User: The target is the glutaredoxin-like protein DUF836 from Spiribacter: MSLVRFYTTSGCRLCDEAYALLVPVARRRGVDIECVDIMDDPQAEATYAESIPVIDCDARADVLRWPFDTASLYRYLP

The starting nanobody, numbered sequentially along its chain, is: EVQLVESGGGLVQAGGSLRLSCAASGFTVSSYLMGWYRQAPGKQRVVVASINKGGSIYYANSVKGRFTISRDNAKNTVYLQMNSLKPEDTAVYYCARLDRERSKAEVSWGQGTQVTVSS

Co-folded model of the target and the binder:
């Protein structure tokens, strides 16, 4: 099962918008979404604290950073 | 358990209005990110509008200025007021509870309500 990680934290308004866009794209591609709260992951916090929301997956060497749209999501996800 | 029941769909002429309702049970709508999505025949399900716990609202560009999302916490209900309807708004509309605060993301969907806009 393919997995996409969504780096976020509570109270992130941009993350709410990004997540709402991601949901139907992930559904269409048959990938699961794992939400990673960067406050619970010191490595993620060190890497992304100033740039959430961020999406990654093992199939890609790069991450997808906000802003993005539905077209960007389809190009990024496996 | 968690249930979302949409209502208010129907047939309406272009330029008309409809108000969709999403009655929720098993959770409090003001404690979650709530969204309206739509799916036209042969198309993907896409976000139309959302309202977060703090009341911040998002609209897709195609509906800005025509659609209004709101909630009534006393009735535990989310609404979508749709004005100036166009044939391209024809779709099944779904209410969703979006939960990104659990490590495994979950979406709860309603059954959907059909909106058909005739020219």

Model: Every structure and outcome here is a computed prediction, with no binding measured.

User: What does arginine in place of the binder's Lys104 do? That CDR3 lysine only grazes target Ile33.

Model: Predicted binding is about the same, so the starting design remains the baseline. Arginine keeps the charge and likewise just brushes Ile33.

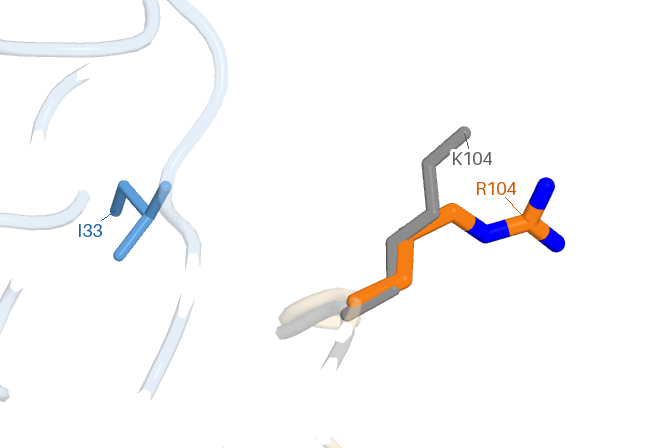
Arginine (orange) replaces Lys104 (gray) beside target Ile33 (blue). Each close-up shows one of several predicted models, with close polar atoms joined by dashes; the description keeps to bonds found in a majority of the models.

User: What about arginine in place of Leu33 in CDR1, with tyrosine in place of Asp99 in CDR3? Leu33 rests against target Asp16, and Asp99's backbone hydrogen-bonds to target Tyr19.

Model: This variant is predicted to bind more weakly. No reliable pose emerges, and neither change can be singled out.

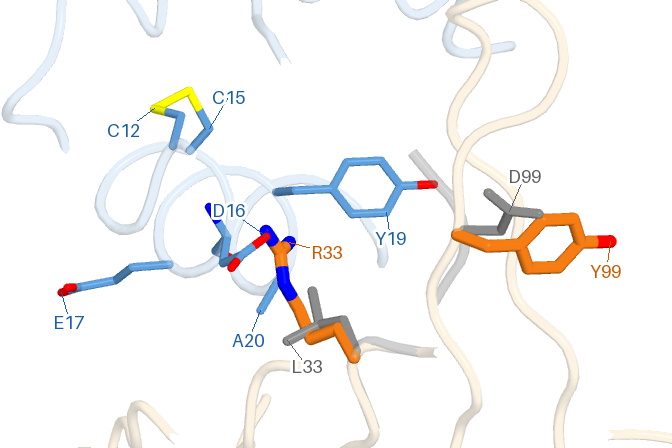
Arginine replaces Leu33 and tyrosine replaces Asp99, overlaid on the earlier pose near target Asp16 and Tyr19.

User: And tryptophan in place of Ala105? This CDR3 alanine touches target Tyr19 and Ile33, and pairs with Ile33's backbone.

Model: Weaker binding is predicted. The binder's placement becomes uncertain, perhaps because a bulky ring cannot fit where two backbones run so close.

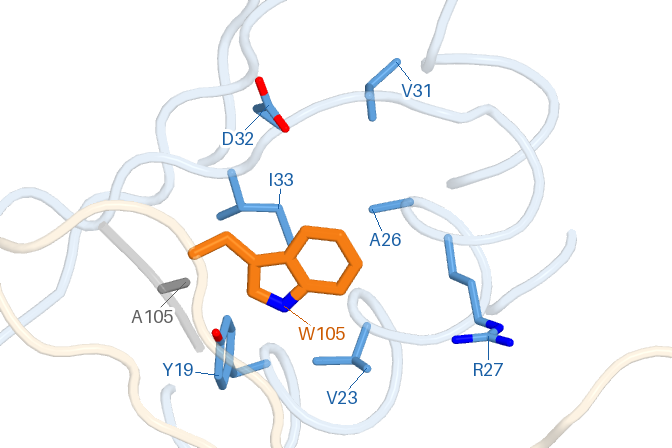
Tryptophan replaces Ala105 near target Tyr19, Val23 and Ile33.

User: How about tyrosine in place of Arg100, with arginine in place of Lys104? In CDR3, Arg100 hydrogen-bonds to target Thr8 and the backbones of Thr9 and Cys12, touches Cys15 and Tyr19, and forms a salt bridge with Asp16.

Model: The pair is predicted to bind far more tightly and becomes the baseline. Tyr100 nestles among target Phe6, Thr8, Cys15, Asp16 and Tyr19, hydrogen-bonding to Asp16's side chain and backbone. Arg104 forms a salt bridge with target Asp32. Binder Tyr37 takes over Leu98's contact with target Val23, while at target Tyr19, binder Val107 gains a contact and Asp99 loses its hydrogen bond.

Since Arg104 alone makes little difference, tyrosine probably drives the gain, its ring and hydroxyl suiting a partly aromatic, partly polar patch. The new salt bridge may help too.

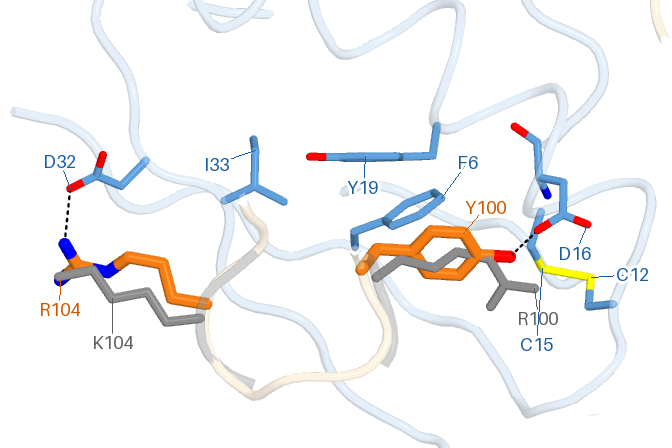
Tyrosine replaces Arg100 and arginine replaces Lys104, with target Phe6, Asp16, Tyr19 and Asp32.

User: What about asparagine in place of Tyr100, in that patch, and threonine in place of Ala105, against target Tyr19 and Ile33?

Model: Together they are predicted to bind far more weakly. Asn100 keeps only a hydrogen bond to target Asp16 and contact with Tyr19. Thr105 bonds to target Ile33's backbone but lacks alanine's packing. Poorer fit at either position could be responsible.

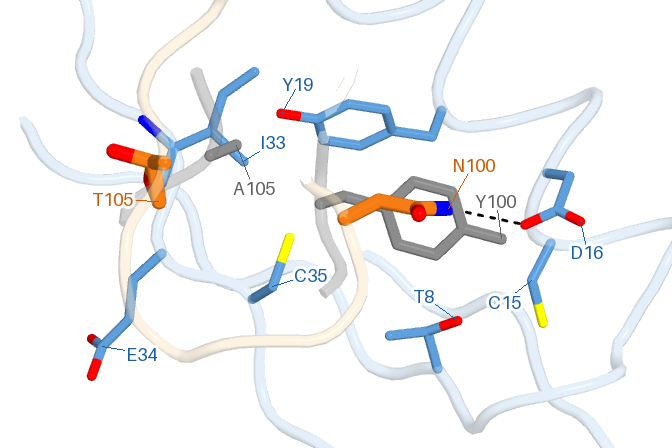
Asparagine replaces Tyr100 and threonine replaces Ala105 near target Asp16, Tyr19 and Ile33.

User: And aspartate in place of Leu33, with threonine in place of Tyr100? Both old residues touch target Asp16.

Model: Predicted binding falls sharply, leaving no dependable pose. Aspartate may repel Asp16, and threonine may be too small to stand in for the ring.

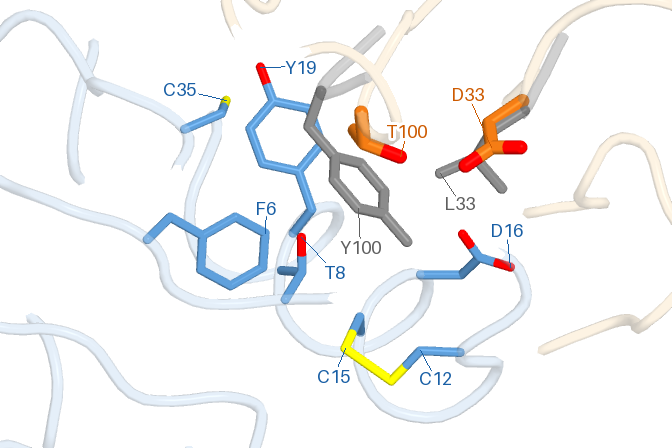
Threonine replaces Tyr100 and aspartate replaces Leu33, overlaid on the earlier pose near target Phe6 and Asp16.

User: What of threonine in place of Tyr58 and proline in place of Arg104? Tyr58, in CDR2, leans on target Glu17, while Arg104 pairs with target Asp32.

Model: This variant is expected to bind much more weakly, and its position is unresolved. Proline cannot make the salt bridge and may distort the loop, though threonine could also contribute.

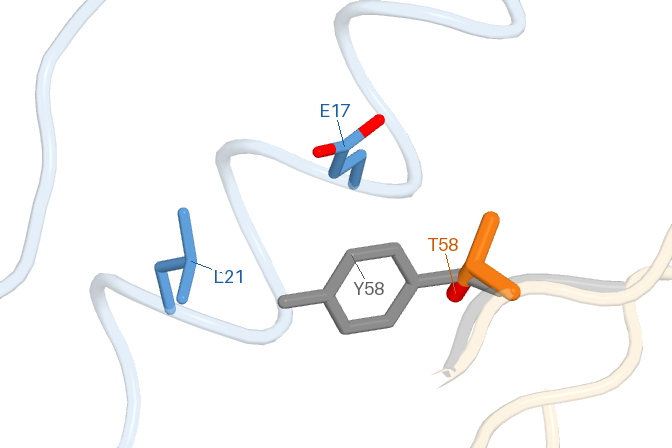
Threonine replaces Tyr58, overlaid on the earlier pose near target Glu17 and Leu21.

User: And proline in place of Asp99, which now hardly reaches target Tyr19?

Model: Much weaker binding is predicted, without a trustworthy pose. With so little contact to lose, the likelier cause is proline constraining the backbone next to binder Tyr100.

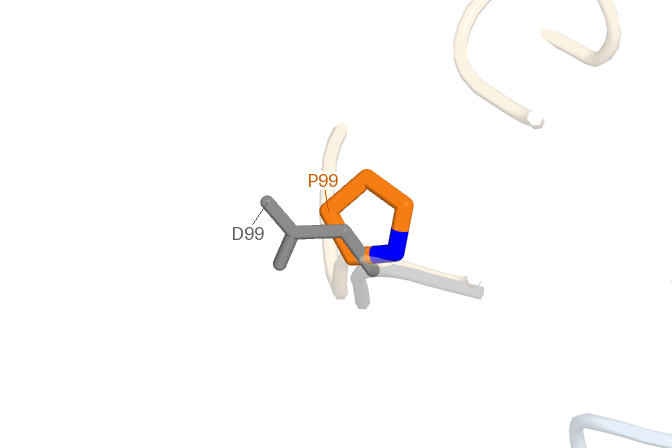
Proline replaces Asp99, with no target residue near enough to draw.

User: What about lysine in place of Tyr100, the ring lying against target Phe6, Asp16 and Tyr19?

Model: The lysine variant is predicted to bind far more weakly and cannot be placed reliably. A positive charge near Asp16 apparently does not make up for the ring and hydroxyl.

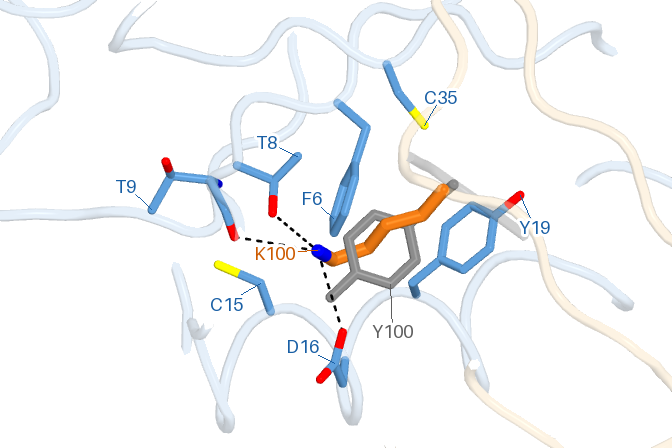
Lysine replaces Tyr100 near target Phe6, Asp16 and Tyr19.

User: And arginine in place of Asn52, which hydrogen-bonds from CDR2 to target Asp16?

Model: The prediction is far weaker binding, with no settled arrangement. Arginine may be too long for a spot where binder Leu33 and Tyr100 also meet that aspartate.

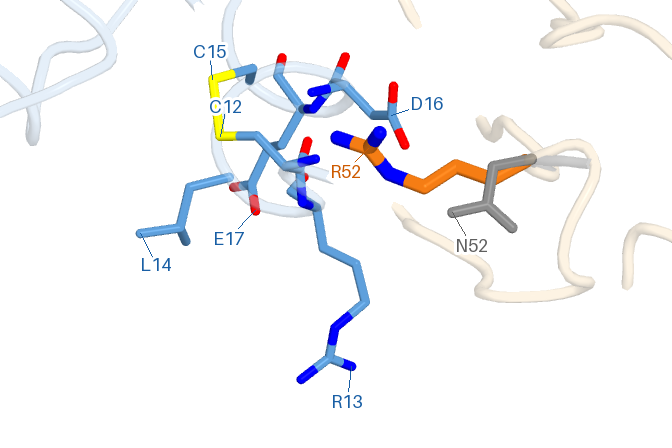
Arginine replaces Asn52, overlaid on the earlier pose near target Arg13 and Asp16.

User: How does lysine in place of Tyr58, the contact with target Glu17, fare?

Model: Predicted binding hardly moves, and the baseline keeps tyrosine. Lys58 touches target Met39 and forms a salt bridge with Asp40, while binder Gln44 loses its hydrogen bond to target Arg28. Gains and losses plausibly cancel.

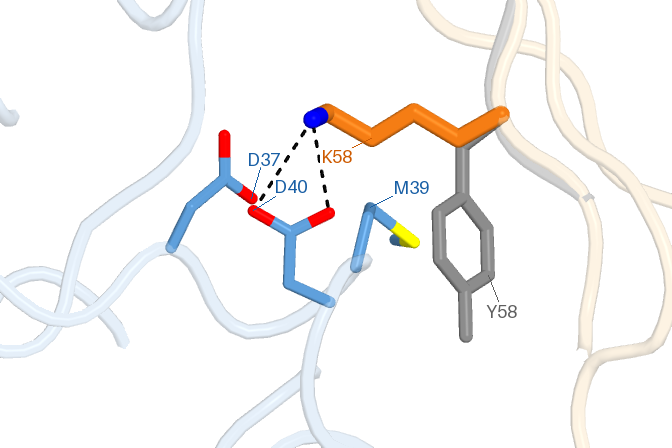
Lysine replaces Tyr58 near target Met39 and Asp40, with the old binder overlaid on the new pose.

User: What about aspartate in place of Ser56, which sits in CDR2 against target Arg13?

Model: It is predicted to bind more tightly, and Asp56 joins the baseline. It still lies against Arg13. Opposite charges may attract here, although no salt bridge appears.

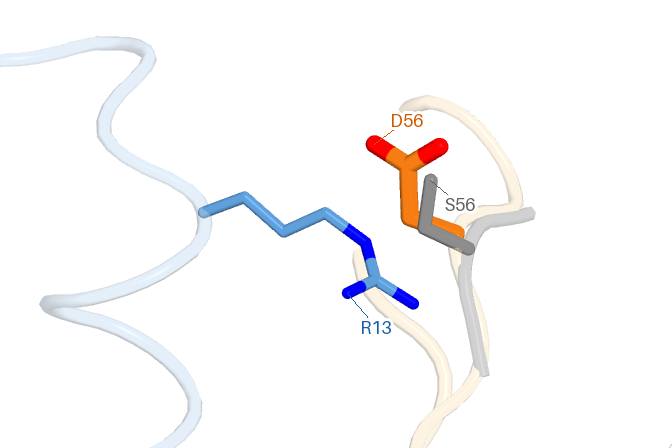
Aspartate replaces Ser56 beside target Arg13.

User: And leucine in place of Ile57 in CDR2, with isoleucine in place of Asp99? The old residues merely skim target Arg13 and Tyr19, respectively.

Model: This pair is predicted to bind more weakly. Leu57 makes no lasting contact. The backbones of binder Ile99 and Glu106 bond to target Tyr19, and Tyr100 reaches target Cys35. However, Ala105 loses its backbone pairing with target Ile33, and Tyr37 leaves target Val23, which may outweigh those additions.

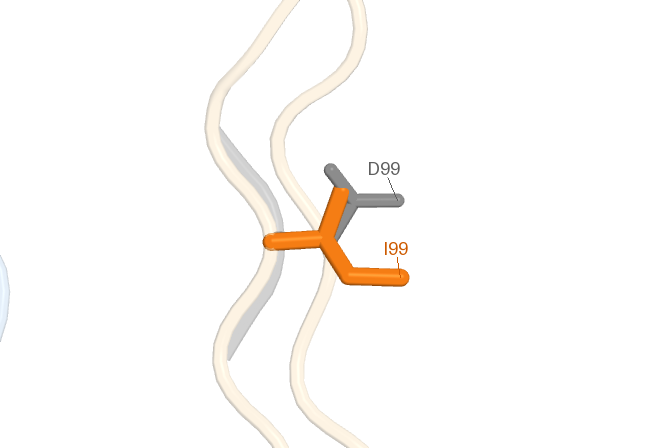
Isoleucine replaces Asp99, with no target residue in drawing range.

User: What about aspartate in place of Arg104 and threonine in place of Ala105? Arg104 pairs with target Asp32, and Ala105 touches target Tyr19 and Ile33.

Model: Binding is modelled as far weaker, and no clear pose forms. Aspartate probably repels Asp32, and threonine may crowd the backbone pairing, but their effects cannot be separated.

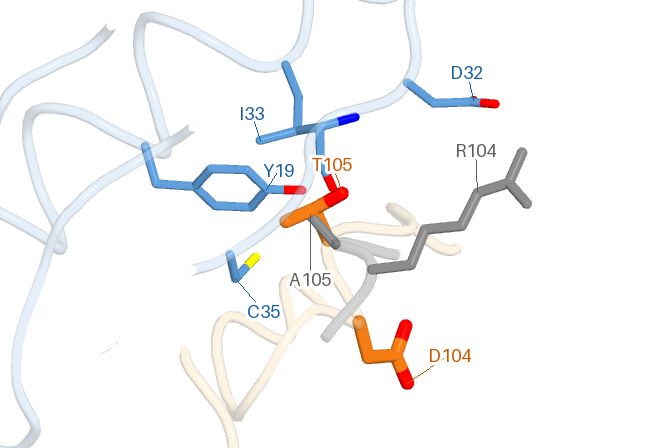
Threonine replaces Ala105 and aspartate replaces Arg104, overlaid on the earlier pose near target Asp32 and Ile33.

User: And phenylalanine in place of Tyr100, with tyrosine in place of Val107? Tyr100 bonds to target Asp16, and Val107, in CDR3, touches target Tyr19 and Val23.

Model: A large drop in predicted binding follows, with the placement in doubt. The missing hydroxyl at 100, the extra bulk at 107, or both could explain it.

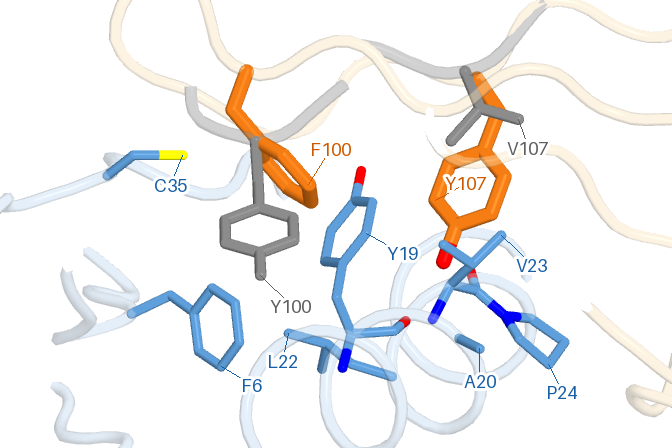
Phenylalanine replaces Tyr100 and tyrosine replaces Val107, overlaid on the earlier pose near target Phe6, Tyr19 and Val23.

User: At those same contacts, what about leucine in place of Tyr100 and phenylalanine in place of Val107?

Model: This too is predicted to bind much more weakly, with no convincing pose. Again, losing tyrosine and enlarging valine are both plausible causes.

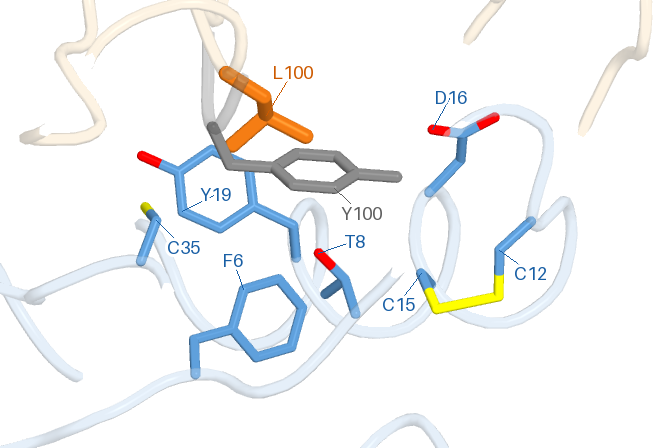
Leucine replaces Tyr100, overlaid on the earlier pose near target Phe6, Asp16 and Tyr19.

User: And valine in place of Tyr100 alone, in the patch around target Phe6 and Asp16?

Model: Far weaker binding is expected. Val100 touches only target Tyr19 and makes no hydrogen bonds to the target. New contacts from binder Val47, Asn52 and Leu98 apparently cannot compensate.

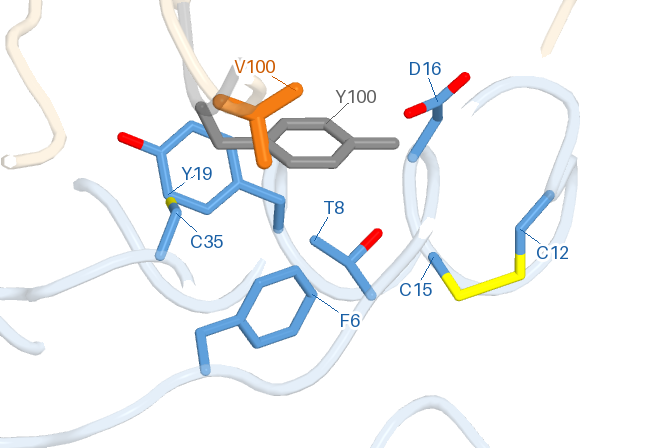
Valine replaces Tyr100 near target Phe6, Asp16 and Tyr19.

User: What about asparagine in place of Asp56, against target Arg13?

Model: The variant is predicted to bind far more weakly, although Asn56 still touches Arg13. That fits a role for the negative charge, but serine is also neutral, and the contacts do not explain so large a loss.

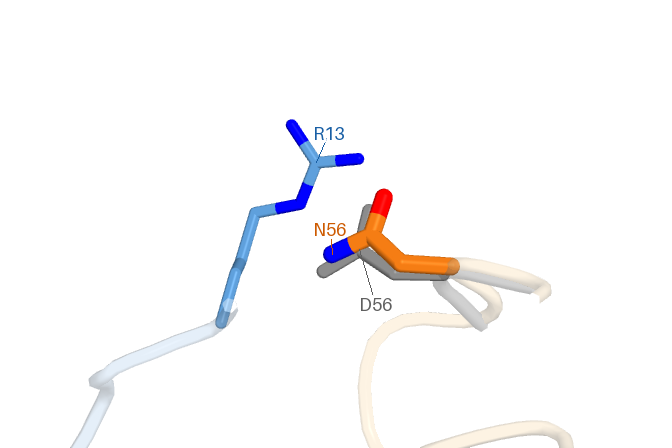
Asparagine replaces Asp56 beside target Arg13.

User: Which design comes out best?

Model: The baseline carrying Asp56, Tyr100 and Arg104 does. It is predicted to bind far more tightly than the start, with moderate confidence in its interface. Its sequence is: EVQLVESGGGLVQAGGSLRLSCAASGFTVSSYLMGWYRQAPGKQRVVVASINKGGDIYYANSVKGRFTISRDNAKNTVYLQMNSLKPEDTAVYYCARLDYERSRAEVSWGQGTQVTVSS

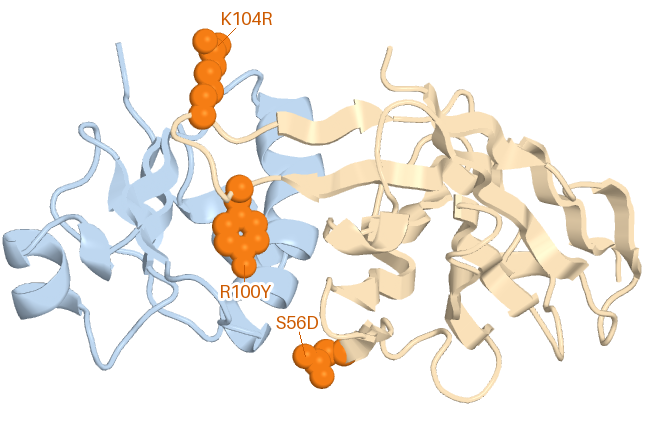
The final complex shows the target in pale blue, the binder in pale orange and the changed side chains as orange spheres.

User: What does this target want from a binder?

Model: The predictions favor tyrosine at binder position 100 above all, with a ring against target Phe6 and Tyr19 and hydrogen bonds to Asp16. They also favor aspartate at 56 beside target Arg13. Arginine at 104 complements target Asp32, though it shows no benefit alone. Small side chains seem to suit 105, which pairs with target Ile33's backbone, and perhaps 107, by target Val23, although 107 never changes alone. Position 58 accepts tyrosine or lysine.

The predictions argue against replacing Tyr100, and against proline at 99, tryptophan at 105, arginine at 52 and asparagine at 56. Near target Asp16, shape and hydrogen bonding appear to matter more than an opposite charge.